# Substitutions in a minibinder against an ASCH domain-containing protein

The target is an ASCH domain-containing protein, and the sequence used here may cover just one domain of it.

Target sequence: MDHVAILRKARISKNDNLLGDILIGKKKIESRWYVNKISPWNQLNVGDHVYFKESGCSVTAVAVVSDVLQFENLTKESIKEILQKYGSKIAPGTTDEKLQKWGDKLINKRYCILVFLENVQKLEPFEINKKGYGISSAWLCVGKIESVRISSTSPQTTS

The starting design, a 64-residue helical minibinder: QEAIILKLFFDFLKSQGQKLSPDPEKQIQEFAIYLNKNPEVLKKHGLRGINVDNIEFFLLSYFD

Predicted starting complex, target first:
């Protein structure tokens, strides 16, 4: 199954570049944190493909899921422990101090998904059609990427 | 619908006696908590089925 993961342009800290860190192989885990049990909870499998984009930007990367960890009944302590154990792979350009400060913003979250990434490839940029996936969804379980991919052969994209 | 989300967020701030902070991340989290406790608010405004986690993501991205 294919997925699209959407990243915020503003990030864990002012100077991070999470998508850039994926592309150079430093960020090995994508973390998702939720109040509610929503996609992709129980929808990720090893061998799935995750396509990455920033908000308002094209898809520019793909990776293969190498492992998935799911946590529920999060507490302040379990959030701290997850960030201590996995934080360097989630946000490699972020200090432990900034990561813990970011973790304080997660205290109302009940669910965490850690998506382990391998075989990252840079892609020729393409657009997607997000119709049918709900407004402002940050993660799309698309089945096949071609079902949402918009043709990139338009002449106005040759600047 | 994004305009409706923004209106609801500013209405929430007004109801709390607040103006938009230069760093509204805490205000957005408080709004998300409010929406989870008051599920009829989204239904009333034609936002039925929109998950509050996605509303939070939208607002955080908008004010980045």
């Amino acid at each position: 199954m294919d997925h699209v993961a959407i990243l915020r342009k503003a990030r864990i800290s002012k100077n991070d570049n999470l998508l850039g860190d994926i592309l150079i192989g430093k960020k090995k885990i994508e973390s998702r944190w939720y109040v509610n049990k929503i996609s992709p909870w129980n929808q990720l499998n090893v061998g799935d493909h995750v396509y990455f984009k920033e908000s308002g930007c094209s898809v520019t990367a793909v990776a293969v899921v190498s492992d998935v960890l799911q946590f529920e009944n999060l507490t302040k302590e379990s959030i701290k422990e997850i960030l201590q154990k996995y934080g360097s792979k989630i946000a490699p350009g972020t200090t432990d101090e900034k990561l813990q400060k970011w973790g304080d913003k997660l205290i109302n979250k009940r669910y965490c998904i850690l998506v382990f990434l391998e075989n990252v490839q840079k892609l020729e940029p393409f657009e997607i059609n997000k119709k049918g996936y709900g407004i402002s969804s940050a993660w799309l379980c698309v089945g096949k990427i071609e079902s949402v991919r918009i043709s990139s052969t338009s002449p106005q994209t040759t600047s | 619908q994004e305009a409706i989300i923004l209106k609801l967020f500013f209405d929430f701030l007004k109801s709390q006696g607040q103006k938009l902070s230069p760093d509204p991340e805490k205000q957005i989290q408080e709004f998300a908590i409010y929406l989870n406790k008051n599920p009829e608010v989204l239904k009333k405004h034609g936002l039925r089925g929109i998950n509050v986690d996605n509303i939070e993501f939208f607002l955080l991205s908008y004010f980045d």

The site on the target consists mostly of loops and strands. It includes Ile6, Arg8 and Lys9, the stretch from Trp33 to Ile38, Ser55, the group of Lys105, Asn108 and Lys109, and a loop from Ile135 to Ala138. All structures and outcomes below are predictions, with no measurements behind them.

## 1. Position 56

What is your call on changing the binder's glutamate 56 to aspartate: keep, cut or indifferent?

Indifferent; predicted binding is flat. Either acid at this helix 4 position forms a salt bridge with target Lys109, which suggests that the pairing tolerates a shorter side chain. The starting design remains the running best.

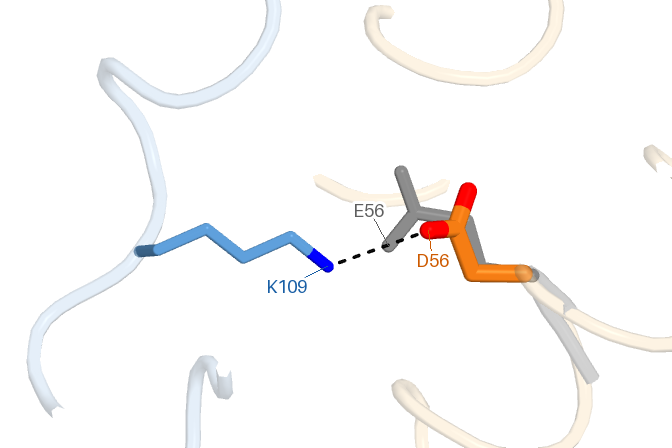
Glutamate 56 to aspartate beside target Lys109, with the old side chain gray, the new one orange and target residues blue. These views use one predicted model apiece and draw its polar contacts as dashes; some don't hold up in repeat predictions, and the text doesn't count them.

## 2. Position 53

How does aspartate 53 to glutamine alter the way the binder recognises the target?

Predicted recognition worsens greatly, and the substitution is dropped. From helix 4, Asp53 rests against target Tyr34, Val35 and Ile38, hydrogen-bonding to the backbone of Val35 and Asn36 and to the Asn36 side chain. The glutamine candidate cannot be placed reliably. A short, charged acceptor probably fits this loop in a way a longer, neutral amide cannot.

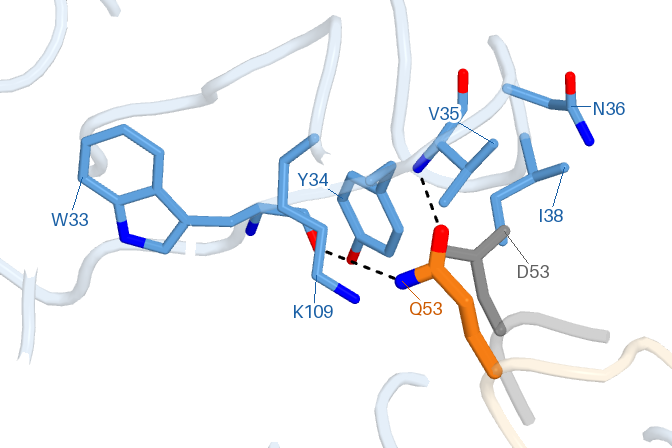
Aspartate 53 to glutamine, with target Tyr34, Val35, Asn36 and Ile38.

## 3. Positions 29 and 47

Can glutamine 29 to leucine, with leucine 47 to phenylalanine, be regarded as beneficial for engaging the target?

No, the pair is predicted to be inconsequential and is not kept. In helix 2, position 29 trades a hydrogen bond to the target's Lys105 backbone for packing against Ile107 and Asn108, perhaps an even exchange. Binder loop residue 47 makes no lasting contact in either form.

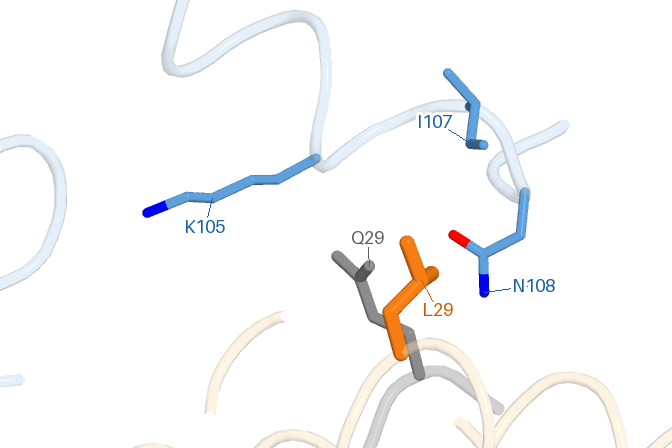
Glutamine 29 to leucine, with target Lys105, Ile107 and Asn108.

## 4. Positions 29 and 53

Does a candidate carrying glutamine 29 to arginine and aspartate 53 to glutamate gain or lose affinity?

It loses predicted affinity and is set aside, with no dependable bound structure to inspect. Glutamate preserves the charge of Asp53, but its extra length may upset the hydrogen bonds to target Val35 and Asn36. Arginine could also be unwelcome beside target Lys105, whose backbone the glutamine bonds to.

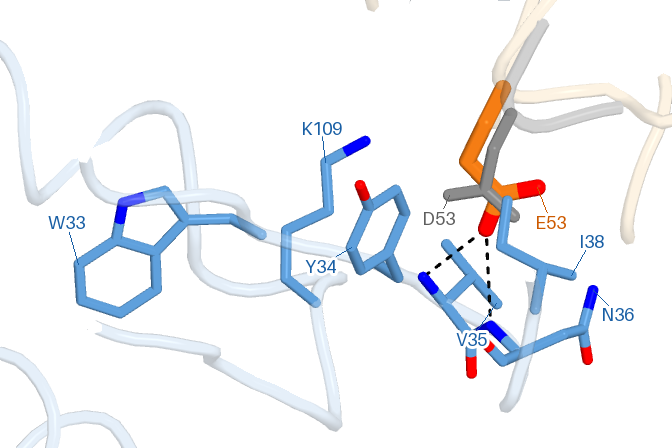
Aspartate 53 to glutamate, with target Tyr34, Val35, Asn36 and Ile38.

## 5. Positions 1 and 56

Suppose we change glutamine 1 to isoleucine and glutamate 56 to glutamine. What happens to binding?

Predicted binding decreases, so neither is kept. The binder's first residue still lies against target Ile135, while the salt bridge from position 56 to target Lys109 becomes a hydrogen bond. Lost charge is a plausible cause, since aspartate is tolerated there. However, the substitutions are not separated, and other contacts shift too: binder Asp53 picks up a salt bridge to Lys109 and loses its bond to the target's Asn36 side chain.

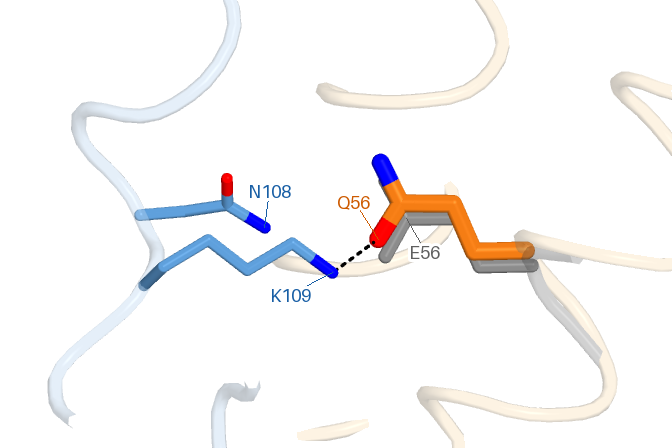
Glutamate 56 to glutamine, with target Asn108 and Lys109.

## 6. Positions 33 and 50

Keep, cut or indifferent: isoleucine 33 to lysine together with isoleucine 50 to asparagine?

Keep; modelled binding improves, and this becomes the running best. In helix 2, Ile33 only grazes target Asn108, whereas the longer lysine settles against it. In helix 4, Ile50 contacts target Ile135, but asparagine finds no regular partner. Lysine may suit the polar Asn108 better, although neither substitution can be credited alone.

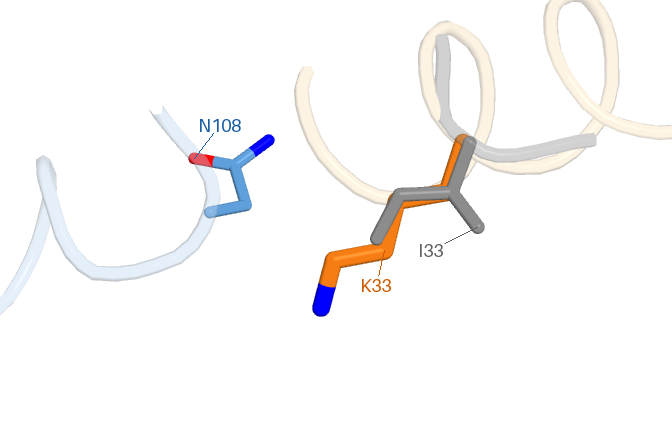
Isoleucine 33 to lysine, with target Asn108.

## 7. Positions 52 and 57

How do valine 52 to isoleucine and phenylalanine 57 to glutamate alter recognition of the target?

Computed recognition worsens sharply, and both are discarded. Within helix 4, Val52 merely brushes target Asn36, while Phe57 nestles against target Ile6, Arg8 and Ala138. The new contacts are too uncertain to describe, but putting a charge where a ring covers nonpolar surface seems the likelier problem.

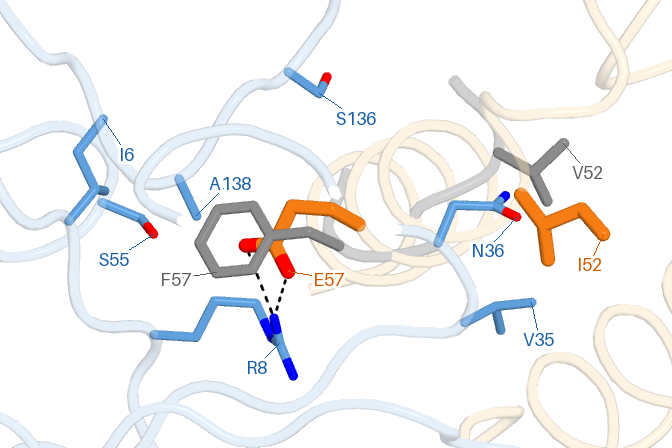
Valine 52 to isoleucine and phenylalanine 57 to glutamate, with target Ile6, Arg8, Asn36 and Ala138.

## 8. Positions 36 and 57

Is changing the binder's asparagine 36 to arginine and phenylalanine 57 to glutamate beneficial for engagement?

No, it is predicted to be highly detrimental, and the running best stands. Binder Asn36, in helix 2, hydrogen-bonds to the target's own Asn36; after the substitutions, no trustworthy arrangement emerges. Glu57 is common to this candidate and the previous one, which strengthens the suspicion that nearby target Arg8 cannot make an acid an adequate replacement for the ring.

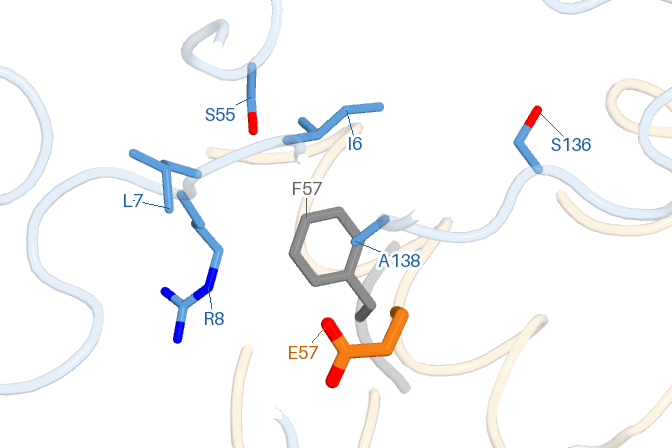
Phenylalanine 57 to glutamate, with target Ile6, Arg8 and Ala138.

## 9. Position 49

Does the glycine 49 to valine candidate gain or lose affinity for the target?

It gains predicted affinity and becomes the running best. Gly49, in helix 4, has no stable contact, but Val49 hydrogen-bonds through its backbone to target Asn36. Binder Leu47 and Asn51 now meet target Ile135, and binder Asn50 meets target Ile38. Valine is less flexible than glycine, so it may help by steadying this segment.

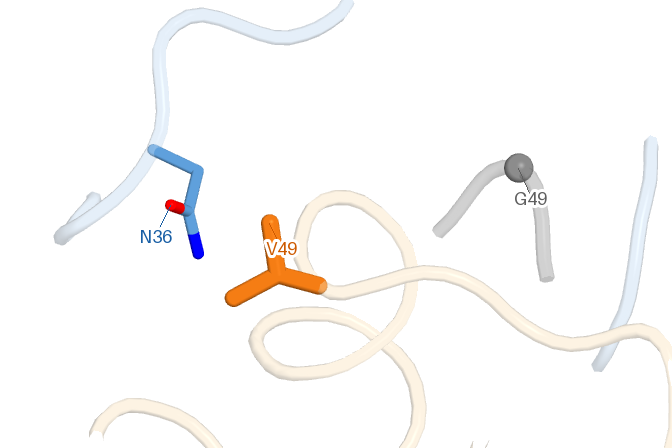
Glycine 49 to valine beside target Asn36, with the old binder overlaid on the new pose.

## 10. Position 61

What happens to binding on changing serine 61 to asparagine?

Binding is expected to decrease, so serine stays. Both residues hydrogen-bond from helix 4 to target Ser55, so that contact does not explain the result. Elsewhere, binder Leu47 and Asn51 leave target Ile135, and binder Asn54 switches its hydrogen bond from the target's Ala138 backbone to Ser137. The larger side chain may nudge the helix.

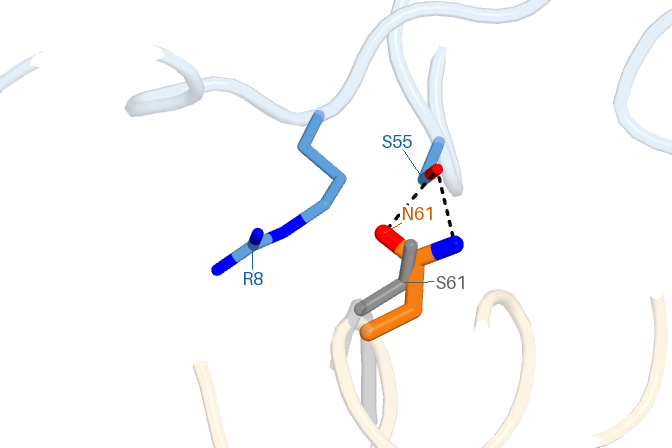
Serine 61 to asparagine, with target Arg8 and Ser55.

## 11. Positions 36 and 54

What is your call on the binder's asparagine 36 to glutamine plus asparagine 54 to aspartate: keep, cut or indifferent?

Keep; predicted binding improves, and both enter the running best. Gln36 retains the hydrogen bond to target Asn36 and adds packing against Val35, plausibly through its longer reach. In helix 4, Asn54 touches target Ser136 and Ser137 and bonds to the Ala138 backbone, whereas Asp54 both touches and hydrogen-bonds to Ser137. A carboxylate is a good partner for a serine hydroxyl, but either substitution could account for the gain.

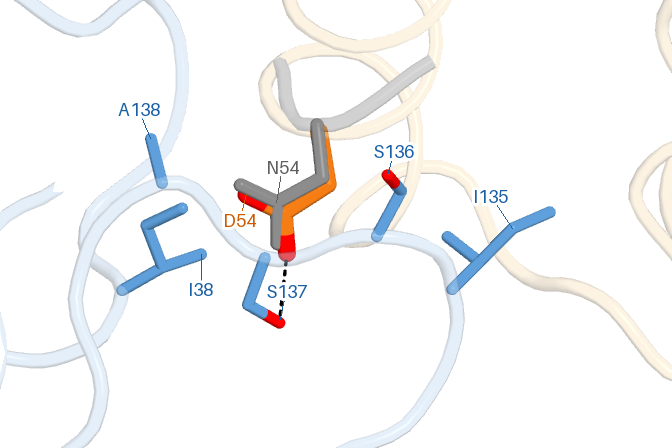
Asparagine 54 to aspartate, with target Ser136, Ser137 and Ala138.

## 12. Position 57

How does phenylalanine 57 to alanine alter the way the binder recognises the target?

Recognition is predicted to be far worse, so phenylalanine stays. The alanine candidate has no convincing bound position, presumably because a methyl group cannot span target Ile6, Arg8 and Ala138. This lone substitution indicates that removing the ring is costly even when no charge is introduced.

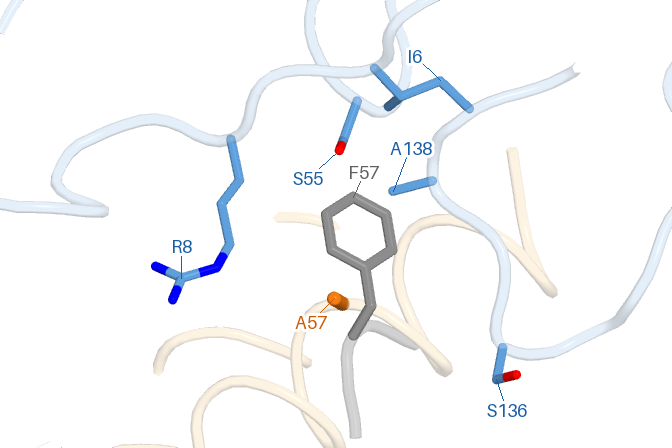
Phenylalanine 57 to alanine, with target Ile6, Arg8 and Ala138.

## 13. Positions 1 and 54

Can glutamine 1 to valine, with aspartate 54 to isoleucine, be considered beneficial for engagement?

No, the pair is computed to be severely detrimental and is rejected. Residue 1 keeps its contact with target Ile135. Position 54 gives up its packing and hydrogen bond with target Ser137 and leans on Ile135 instead. This serine-bearing loop probably prefers a small polar partner, though Val1 may share the blame.

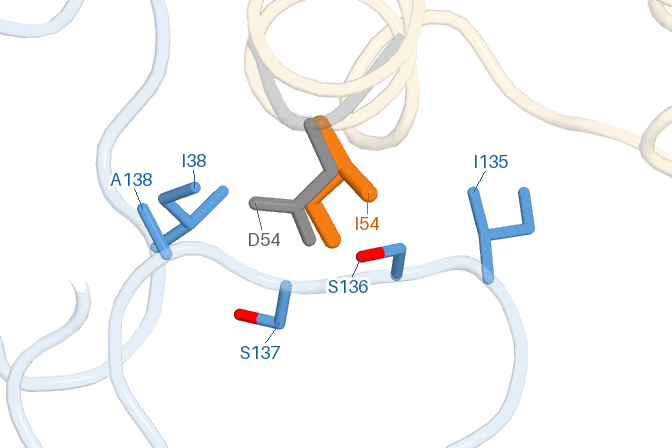
Aspartate 54 to isoleucine, with target Ile135, Ser136 and Ser137.

## 14. Positions 29 and 50

With glutamine 29 to tyrosine and asparagine 50 to serine, does the binder gain or lose affinity?

Neither; predicted affinity is essentially unchanged, and the running best holds. Tyr29 lies against target Lys105, which Gln29 now scarcely reaches. The smaller Ser50 only skims target Asn36 and Ile38, losing the closer contact Asn50 has with Ile38. Small gains and losses may cancel.

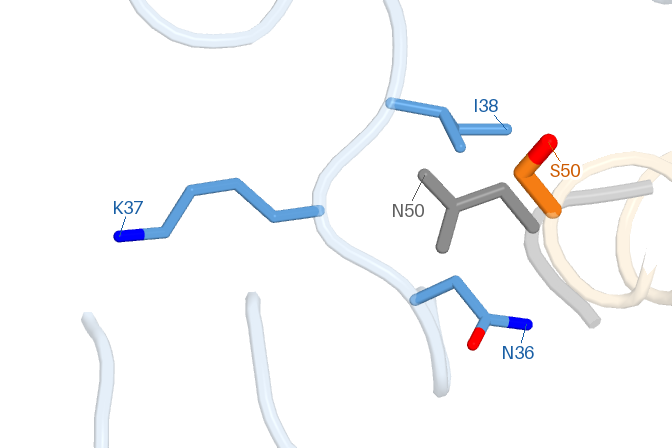
Asparagine 50 to serine, with target Asn36, Lys37 and Ile38.

## 15. Positions 60 and 64

Suppose we change leucine 60 to asparagine and aspartate 64 to serine. What happens to binding?

Modelled binding decreases, and neither is carried forward. In helix 4, Asn60 still contacts target Arg8 as leucine does, but at the binder's terminus, Ser64 loses the salt bridge to that arginine and finds no replacement. The missing charge pair is a likely cause, though asparagine may also suit the arginine's hydrocarbon stem less well.

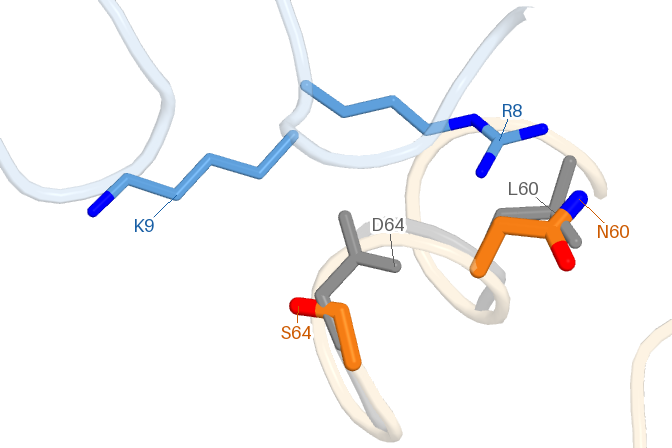
Leucine 60 to asparagine and aspartate 64 to serine, with target Arg8 and Lys9.

## 16. Positions 49 and 50

Keep, cut or indifferent: valine 49 to glutamate together with asparagine 50 to aspartate?

Cut; predicted binding worsens greatly. In the running best, the Val49 backbone bonds to target Asn36, and Asn50 sits against target Ile38. The candidate's placement is too doubtful to show what replaces these contacts. Adjacent acids might destabilise this part of helix 4, or be costly to bury beside the nonpolar Ile38.

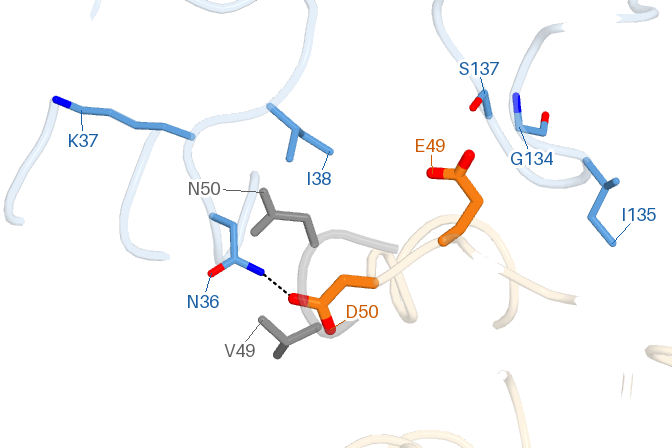
Valine 49 to glutamate and asparagine 50 to aspartate, with target Asn36, Lys37, Ile38 and Ile135.

## The resulting design

Candidate 11 is the best overall and is predicted to bind far better than the starting design. It carries isoleucine 33 to lysine, asparagine 36 to glutamine, glycine 49 to valine, isoleucine 50 to asparagine and asparagine 54 to aspartate.

Final sequence: QEAIILKLFFDFLKSQGQKLSPDPEKQIQEFAKYLQKNPEVLKKHGLRVNNVDDIEFFLLSYFD

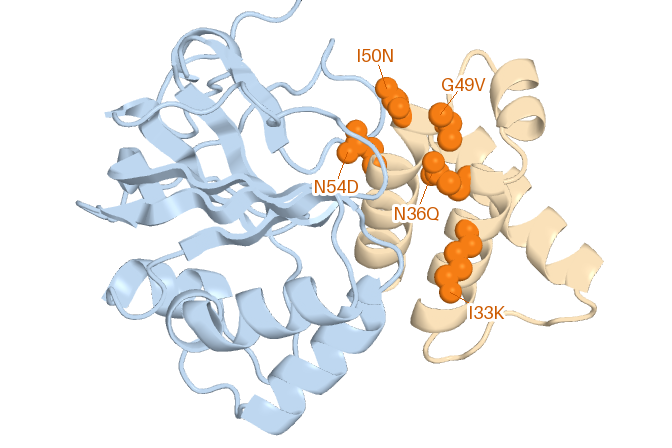
The whole final complex, with the target pale blue, the binder pale orange and side chains that differ from the start as orange spheres.

## What this target wants

The predictions favor an interface carried by binder helix 4. The clearest needs are a short acid at position 53, against the target's Val35 and Asn36 backbone, and a large nonpolar ring at 57, over target Ile6, Arg8 and Ala138. Single substitutions also favor valine over glycine at 49 and serine over asparagine at 61.

Paired substitutions give less certain support to a small polar residue, particularly aspartate, at 54 beside target Ser137, and to acids at 56 and 64 facing target Lys109 and Arg8, with leucine retained at 60. In helix 2, they favor Lys33 and Gln36, which reach target Asn108 and Asn36 respectively. Position 29 appears to accept leucine or tyrosine.

The predictions argue against lengthening Asp53, removing the Phe57 ring, making position 54 hydrophobic, neutralising the acids at 56 and 64, or placing acids at both 49 and 50.